Client: Which surface of the target does this minibinder cover?

Consultant: It lies along an exposed strand and over a neighbouring aromatic loop of a Cyanovirin-N domain-containing protein from Hypocreales. All structures here are predicted, and each effect reflects a computed assessment of the interface rather than a measurement.

Client: The target sequence is: MAIRTAVILSLIGSTFAQISRSCVDIALDSATNVLSAKCTPADHSAAVPTSLDLNLCIGYDGTQLTATRPGNFGTSCSGCSLYTGPDPWYSTEVYWISCTCTGQSAASTINLEVASAHQYITNNNGKLTC

The starting binder, of 71 residues, is: GEIMILQKFEDEGTMLILDVDKNEIYKYTPDGVLNQISFEKAEEILIKEREYYDEKEFEEFKKILLYKINQ

Folding the sequences together gives this model.
């Protein structure tokens, strides 16, 4: 009996939360590509400040942004802007970035949350992670 | 802006997204990457992967793409 309870508590303690639903003050420093936010921990205590260098999460393959860890997209991309818009799969509002990247005239865009099968950049117990 | 979406009904594969107001078409993949593509490339994807889409929506989207290609 104690083993089942311990397993359940372990799963609860490792939850990954969508940043658009569990964080506030989400902002991008376009000069450094650092994403900052205040994110609610898994125990629902007060939101805590956290930051994440998006170069650890996002790459550029010469034609498009990629979900690559580490990706170092900042060496090829600049002028990134953060914005919200609906996820085409789920229609929920999510965060996107769009950047100007080498070799492309159109903006290069990636959904930071990827609400489909895998959330890419998430709130892991108050900490932005990828 | 008005958008039209065509997605695979049996998996979370590639979506084709037409922005009607901007006359631009995008490929959106499960890893969250959104790419503007040509109408010719979009038709290529649609035809190659037709069996993964609803037949009625496929025919409607194909008709739209062919119109855009020939403008």
């Amino acid at each position: 009996m104690a083993i089942r309870t311990a397993v359940i508590l372990s799963l609860i303690g490792s939850t990954f939360a969508q940043i658009s639903r569990s964080c506030v003050d989400i902002a991008l420093d376009s000069a450094t590509n650092v994403l900052s936010a205040k994110c609610t921990p898994a125990d629902h205590s007060a939101a805590v400040p956290t930051s994440l260098d998006l170069n650890l999460c996002i790459g550029y393959d010469g034609t498009q942004l990629t979900a690559t860890r580490p990706g170092n997209f900042g060496t090829s991309c600049s002028g990134c802007s953060l914005y919200t818009g609906p996820d085409p799969w789920y229609s929920t509002e999510v965060y996107w970035i769009s950047c100007t990247c080498t070799g492309q005239s159109a903006a290069s865009t990636i959904n930071l949350e990827v609400a489909s099968a895998h959330q890419y950049i998430t709130n892991n117990n108050g900490k932005l992670t990828c | 802006g008005e958008i039209m979406i065509l997605q695979k009904f049996e998996d979370e594969g590639t979506m084709l997204i037409l922005d009607v107001d901007k006359n631009e078409i995008y490929k959106y993949t499960p890893d969250g990457v959104l790419n503007q593509i040509s109408f010719e490339k979009a038709e290529e994807i649609l035809i190659k992967e037709r069996e993964y889409y609803d037949e009625k929506e496929f025919e409607e989207f194909k008709k739209i793409l062919l119109y855009k290609i020939n403008q």

How do they meet?

Consultant: In the binder's fourth strand, Gly32 and Leu34 form backbone hydrogen bonds with target Asn111 and Thr109. Binder Gln7, Met15, Ile17 and Tyr28 gather around the target's Pro88 and Trp89 loop.

Client: What does the first candidate, E10P/V33S/L34Y, do?

Consultant: The predicted effect is strongly positive, and it becomes the current lead. In a binder loop, Glu10 has no steady partner, whereas Pro10 rests against target Trp89 and Tyr90; proline's ring often suits aromatic faces. In the fourth strand, Ser33 gives up valine's contact with target Ile110, keeps Gln64 and adds a hydrogen bond to the target's Leu65 backbone. Binder Tyr34 holds target Thr109 much as leucine does. The pose shifts too, so this comparison alone cannot divide the credit.

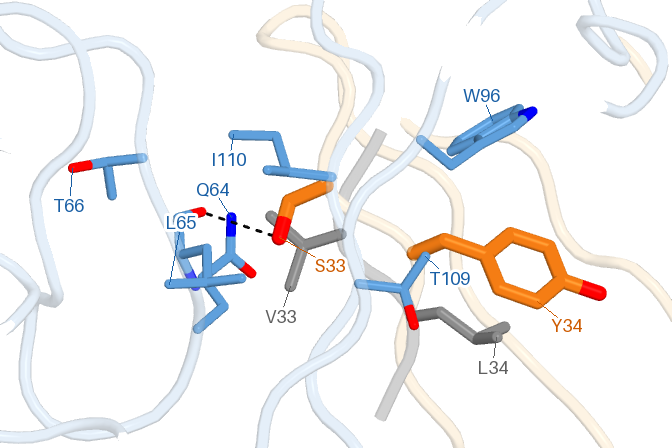
V33S and L34Y near target Gln64, Leu65, Thr109 and Ile110, with old side chains gray, new ones orange and target residues blue. In every panel, a dashed line is a polar contact in that particular model; a bond that most other predictions lack is treated as absent in the text.

Client: What about Y28D, in the third strand?

Consultant: It has a large negative predicted effect. Binder Tyr28 hydrogen-bonds to target Asp87 and Asn111 and fits against Pro88 and Trp96. With aspartate, the binder has no reliable placement. Losing the ring and its reach probably matters, and a negative charge near target Asp87 may add to the cost.

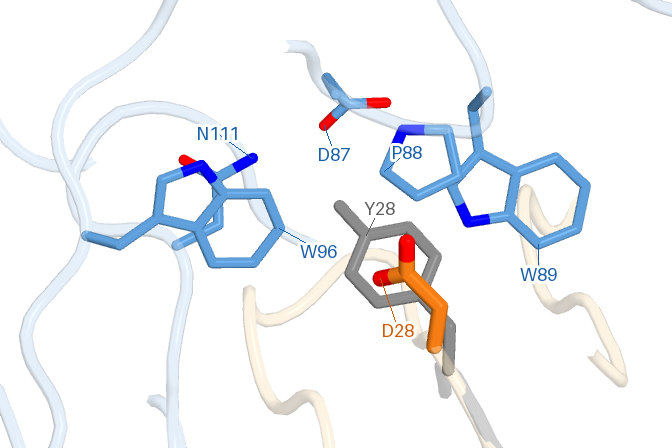
Y28D laid onto the earlier pose, beside target Asp87, Pro88, Trp96 and Asn111.

Client: How does Q7P fare?

Consultant: The predicted effect is positive, so Pro7 joins the current lead. Glutamine in this binder loop only grazes target Ile3, Arg4 and Trp89. Proline settles against Trp89, as does binder Leu6, although binder Phe9 loses touch with target Ala6. Proline's restricted backbone may shape the loop around the tryptophan.

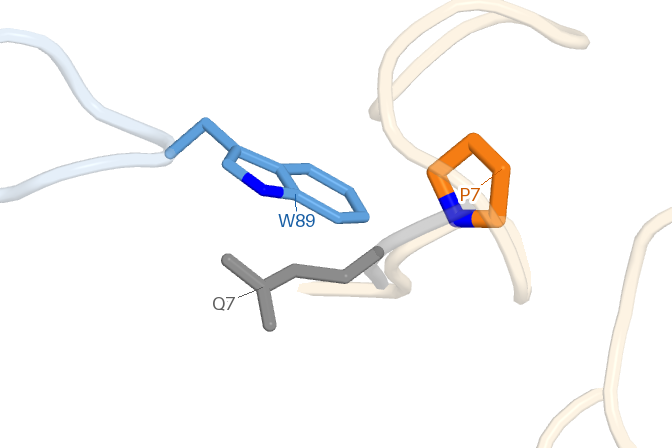
Q7P beside target Trp89, with the old binder laid onto the new pose.

Client: And Y28S?

Consultant: Strongly negative in the prediction. No dependable binding arrangement emerges. Serine keeps a hydroxyl, but is presumably too short to reach target Asp87 and Asn111 or cover Pro88 and Trp96. Since it is neutral, charge alone is unlikely to explain this position's sensitivity.

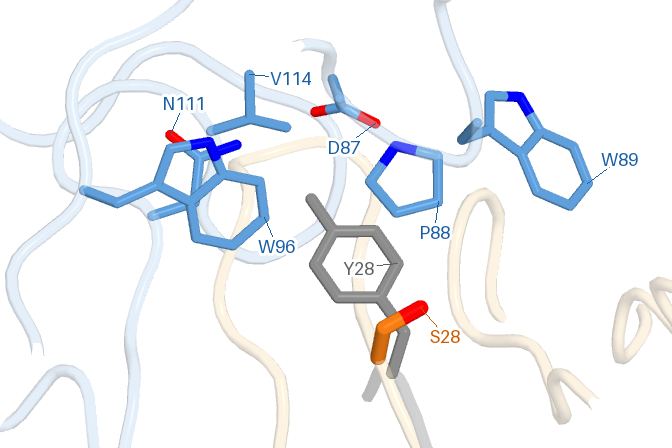
Y28S laid onto the earlier pose, near target Asp87, Pro88, Trp96 and Asn111.

Client: What happens with P10E, which restores the starting residue?

Consultant: The predicted effect is negative by a wide margin. Binder Pro10 touches target Trp89, Tyr90 and Ala117, while glutamate scarcely reaches Trp89. Binder Leu6 and Pro7 also leave that tryptophan, and new contacts from binder Lys8 and Asp11 do not compensate. This single substitution shows that Pro10 matters in its own right, perhaps by organizing the loop.

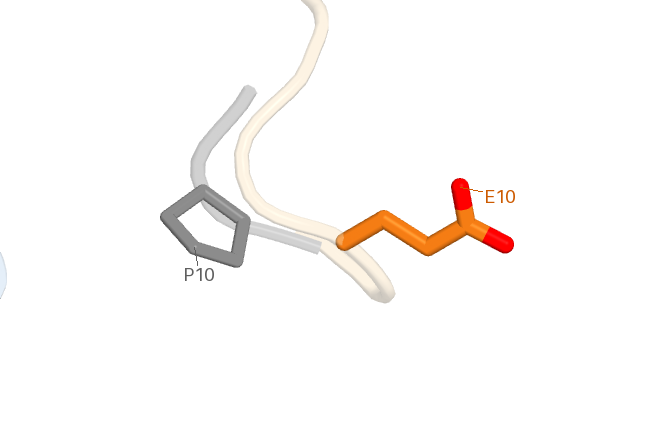
P10E with the old binder laid onto the new pose and no target residue near enough to draw.

Client: Take P7N/P10E/I17Y next.

Consultant: Together they have a strongly negative predicted effect. The pose shifts, binder Asn7 has no steady partner, and Glu10 lies against target Arg4 in place of the aromatic loop. In the binder's second strand, Tyr17 meets target Pro88 as isoleucine does. Losing both prolines is a plausible cause, but the tyrosine's share cannot be separated.

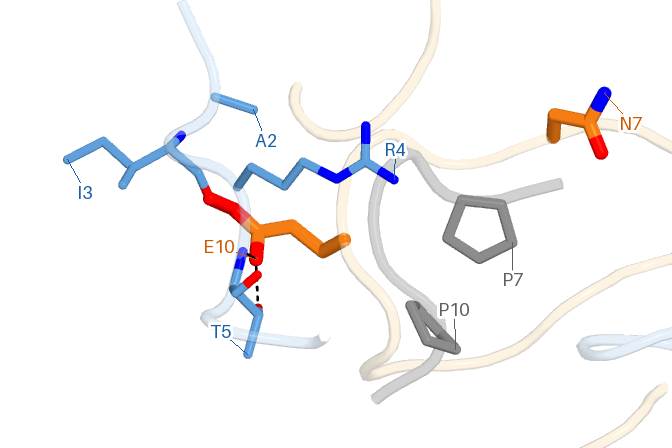
P7N and P10E near target Ala2, Ile3, Arg4 and Thr5, with the old binder laid onto the new pose.

Client: How does P10K/M15F/D31M compare?

Consultant: This candidate's predicted effect is large and negative. Binder Lys10 keeps none of proline's steady contacts. In the second strand, Phe15 touches target Trp89 but loses methionine's contact with Pro88. Binder Met31, in a loop, lacks aspartate's hydrogen bond to the target's Ala67 backbone and only skims the surface. Three sites change at once, so none takes the blame alone.

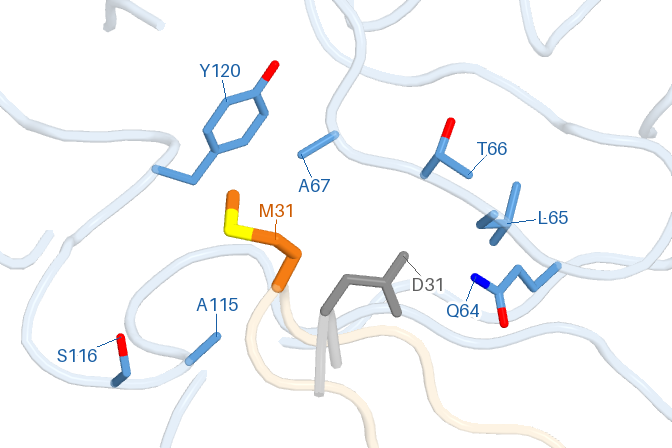
D31M near target Thr66, Ala67, Ala115 and Ser116.

Client: And P7N by itself?

Consultant: The predicted effect is negative. Where binder Pro7 sits against target Trp89, asparagine only brushes it and Arg4. A salt bridge appears between binder Glu57 and target Arg4, but apparently does not make up for the lost fit against the aromatic ring.

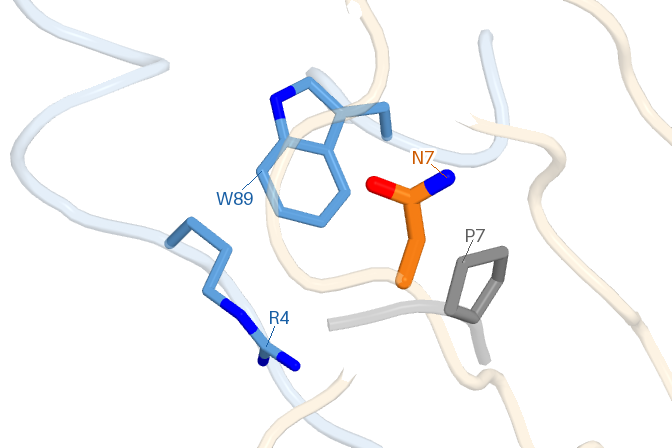
P7N beside target Arg4 and Trp89.

Client: What comes of M4E/L6R/D31L?

Consultant: The predicted effect is about neutral, and the current lead stays. In the binder's first strand, Glu4 loses only a marginal contact with target Pro88. Binder Arg6 keeps leucine's contact with target Trp89 and adds hydrogen bonds to the Pro88 and Trp89 backbone. Binder Leu31 trades the bond to target Ala67 for nonpolar contact with Ala115. Gains and losses may cancel, or each may be small.

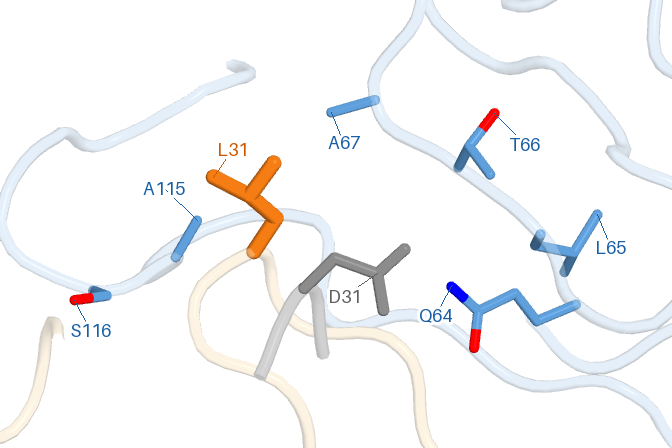
D31L near target Thr66, Ala67, Ala115 and Ser116.

Client: What about Y28F/G32A/Q36A?

Consultant: Here the predicted effect is strongly negative. The binder's placement becomes uncertain, so only the old contacts offer clues. Phe28 lacks the hydroxyl that can bond to target Asp87 and Asn111, and Ala32 adds a methyl where the binder's backbone pairs with Asn111. Binder Gln36 hardly meets target Ala106, making the first two likelier causes, though neither is isolated.

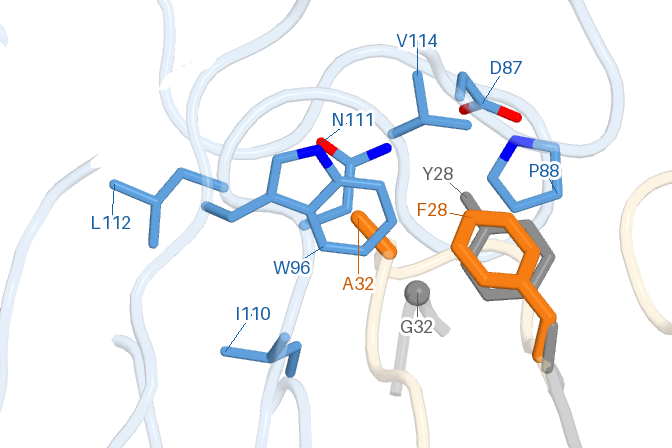
Y28F and G32A laid onto the earlier pose, near target Asp87, Trp96, Asn111 and Val114.

Client: What does P7V do?

Consultant: A large negative effect is predicted. Binder Val7 makes no steady contact, and binder Leu6 and Pro10 also come off target Trp89. Valine is nonpolar and close to proline in size, so this, alongside glutamine and asparagine, suggests that proline's backbone geometry is what counts.

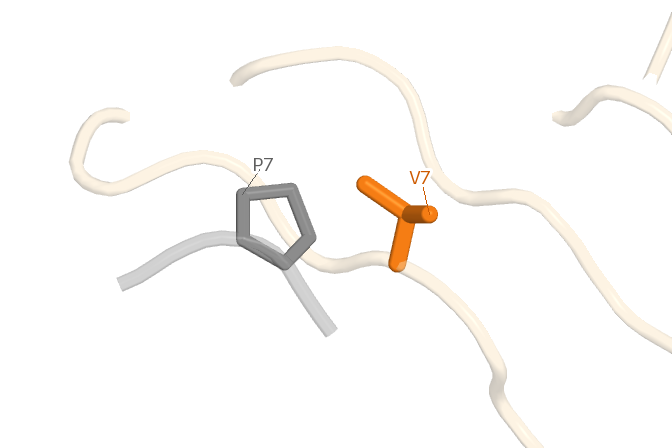
P7V with the old binder laid onto the new pose and no target residue near enough to draw.

Client: And S33D?

Consultant: Its predicted effect is strongly negative. Binder Ser33 hydrogen-bonds to the target's Leu65 backbone, and with aspartate the complex has no trustworthy arrangement. A carboxylate cannot donate a hydrogen bond as a hydroxyl can, and may be costly to bury beside the paired strands.

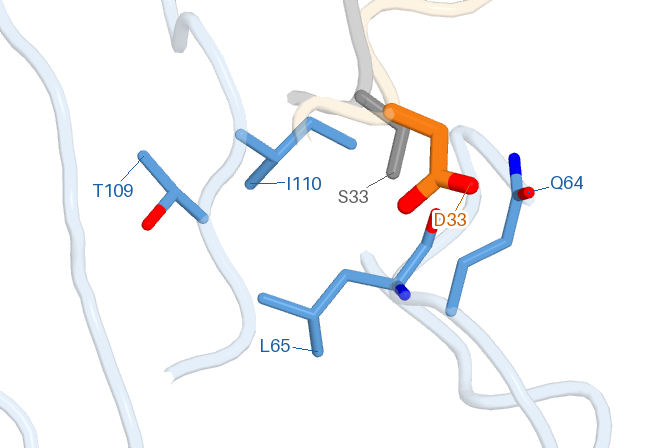
S33D laid onto the earlier pose, near target Gln64, Leu65, Thr109 and Ile110.

Client: How does D31E turn out?

Consultant: Essentially no effect is predicted, so Asp31 stays. Glutamate preserves the hydrogen bond to the target's Ala67 backbone and leans on Thr66 and Ala67, while binder Thr29 loses its bond to target Gln64. This loop position seems to have room for either acid.

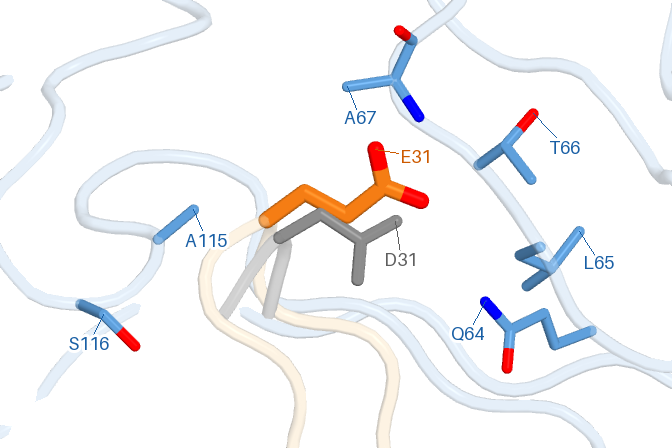
D31E near target Gln64, Thr66 and Ala67.

Client: What about L6K?

Consultant: The predicted effect is positive, and Lys6 enters the current lead. Both leucine and lysine lie against target Trp89, so the contacts do not explain the gain. Lysine can offer an aromatic ring both a hydrocarbon stem and a positive charge, but that is only a possibility here.

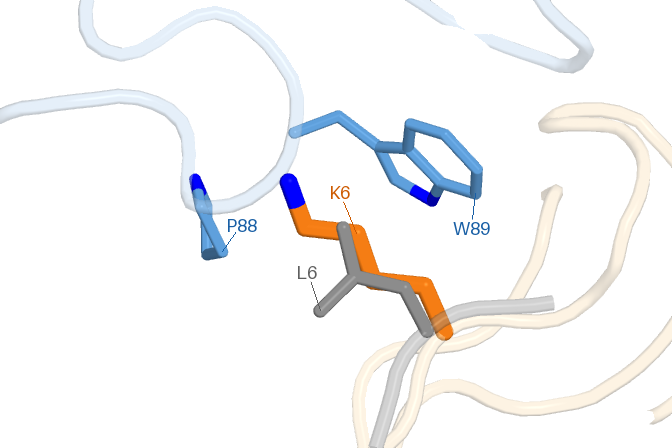
L6K beside target Pro88 and Trp89.

Client: How does Y28I compare?

Consultant: It comes out with a large negative predicted effect. Binder Tyr28 touches target Asp87, Pro88, Trp89 and Trp96 in the current lead, while the isoleucine candidate cannot be placed with confidence. Nonpolar bulk alone seems insufficient, as isoleucine has neither the flat ring nor the hydroxyl.

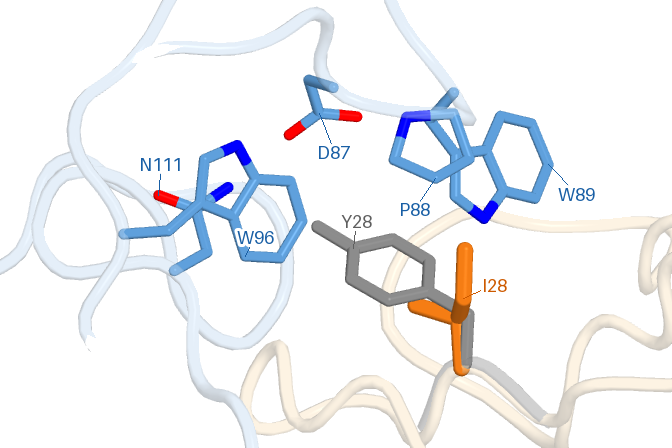
Y28I laid onto the earlier pose, near target Asp87, Pro88, Trp89, Trp96 and Asn111.

Client: And G32Y?

Consultant: The predicted effect is strongly negative. Binder Tyr32 keeps the backbone bond to target Asn111 and adds contacts with Val114 and Ala115. However, binder Pro10 leaves target Ala117, and binder Asp11 and Pro30 lose their hold on target Ser116. The added bulk probably pushes the neighbouring loops apart.

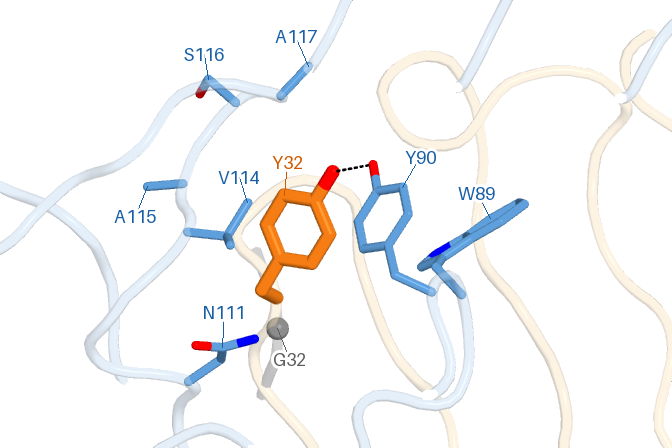
G32Y near target Asn111, Val114, Ala115, Ser116 and Ala117.

Client: What happens with P10Y/G32M/N35Y?

Consultant: For that combination, the predicted effect is large and negative. No reliable complex is available to interpret. The candidate removes the proline that meets target Trp89 and Ala117, adds a side chain opposite target Asn111, and enlarges binder Asn35, which only skirts the target around Gln64 and Ser108. The first two positions are sensitive to other single substitutions, but their shares here are unknown.

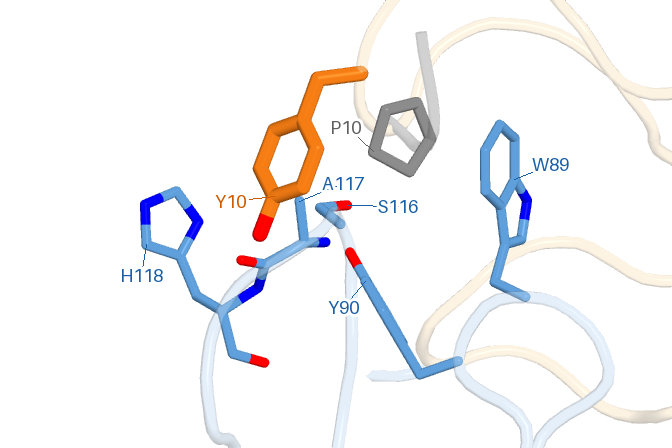
P10Y laid onto the earlier pose, near target Trp89, Tyr90, Ser116 and Ala117.

Client: Which candidate ranks highest overall?

Consultant: The one carrying L6K/Q7P/E10P/V33S/L34Y. Relative to the start, the predicted effect is strongly positive, and its interface is modelled with confidence.

Its sequence is: GEIMIKPKFPDEGTMLILDVDKNEIYKYTPDGSYNQISFEKAEEILIKEREYYDEKEFEEFKKILLYKINQ

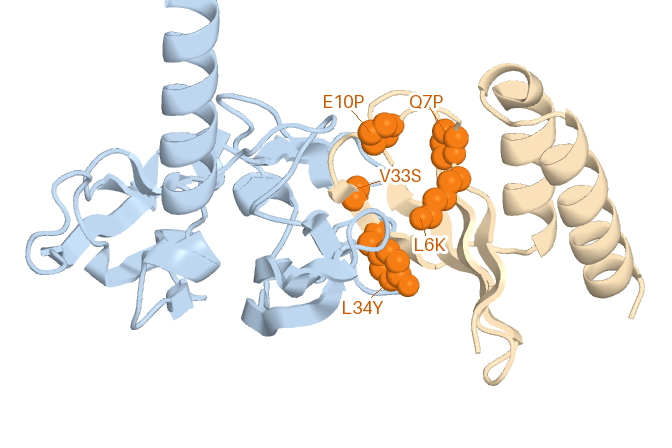
The whole final complex, with the target pale blue, the binder pale orange and side chains that differ from the start as orange spheres.

Client: So what does this target want from a binder?

Consultant: The predictions favor a binder loop fitted around target Trp89, with proline at positions 7 and 10 and lysine over leucine at 6. Binder Met15 and Ile17 cover target Pro88, though neither is varied alone. At binder position 28 they favor tyrosine, which combines a ring against target Pro88 and Trp96 with hydrogen bonds to Asp87 and Asn111.

Along the binder's fourth strand, they favor backbone pairing with target Thr109 and Asn111, glycine at 32 and a small neutral residue at 33. Ser33 and Tyr34 fit there, but their separate benefits are unproven. Binder position 31 is more tolerant, accepting either acid and, in one combination, leucine. The changes to avoid, on these predictions, are replacing either proline or Tyr28, adding bulk at 32, and placing aspartate at 33.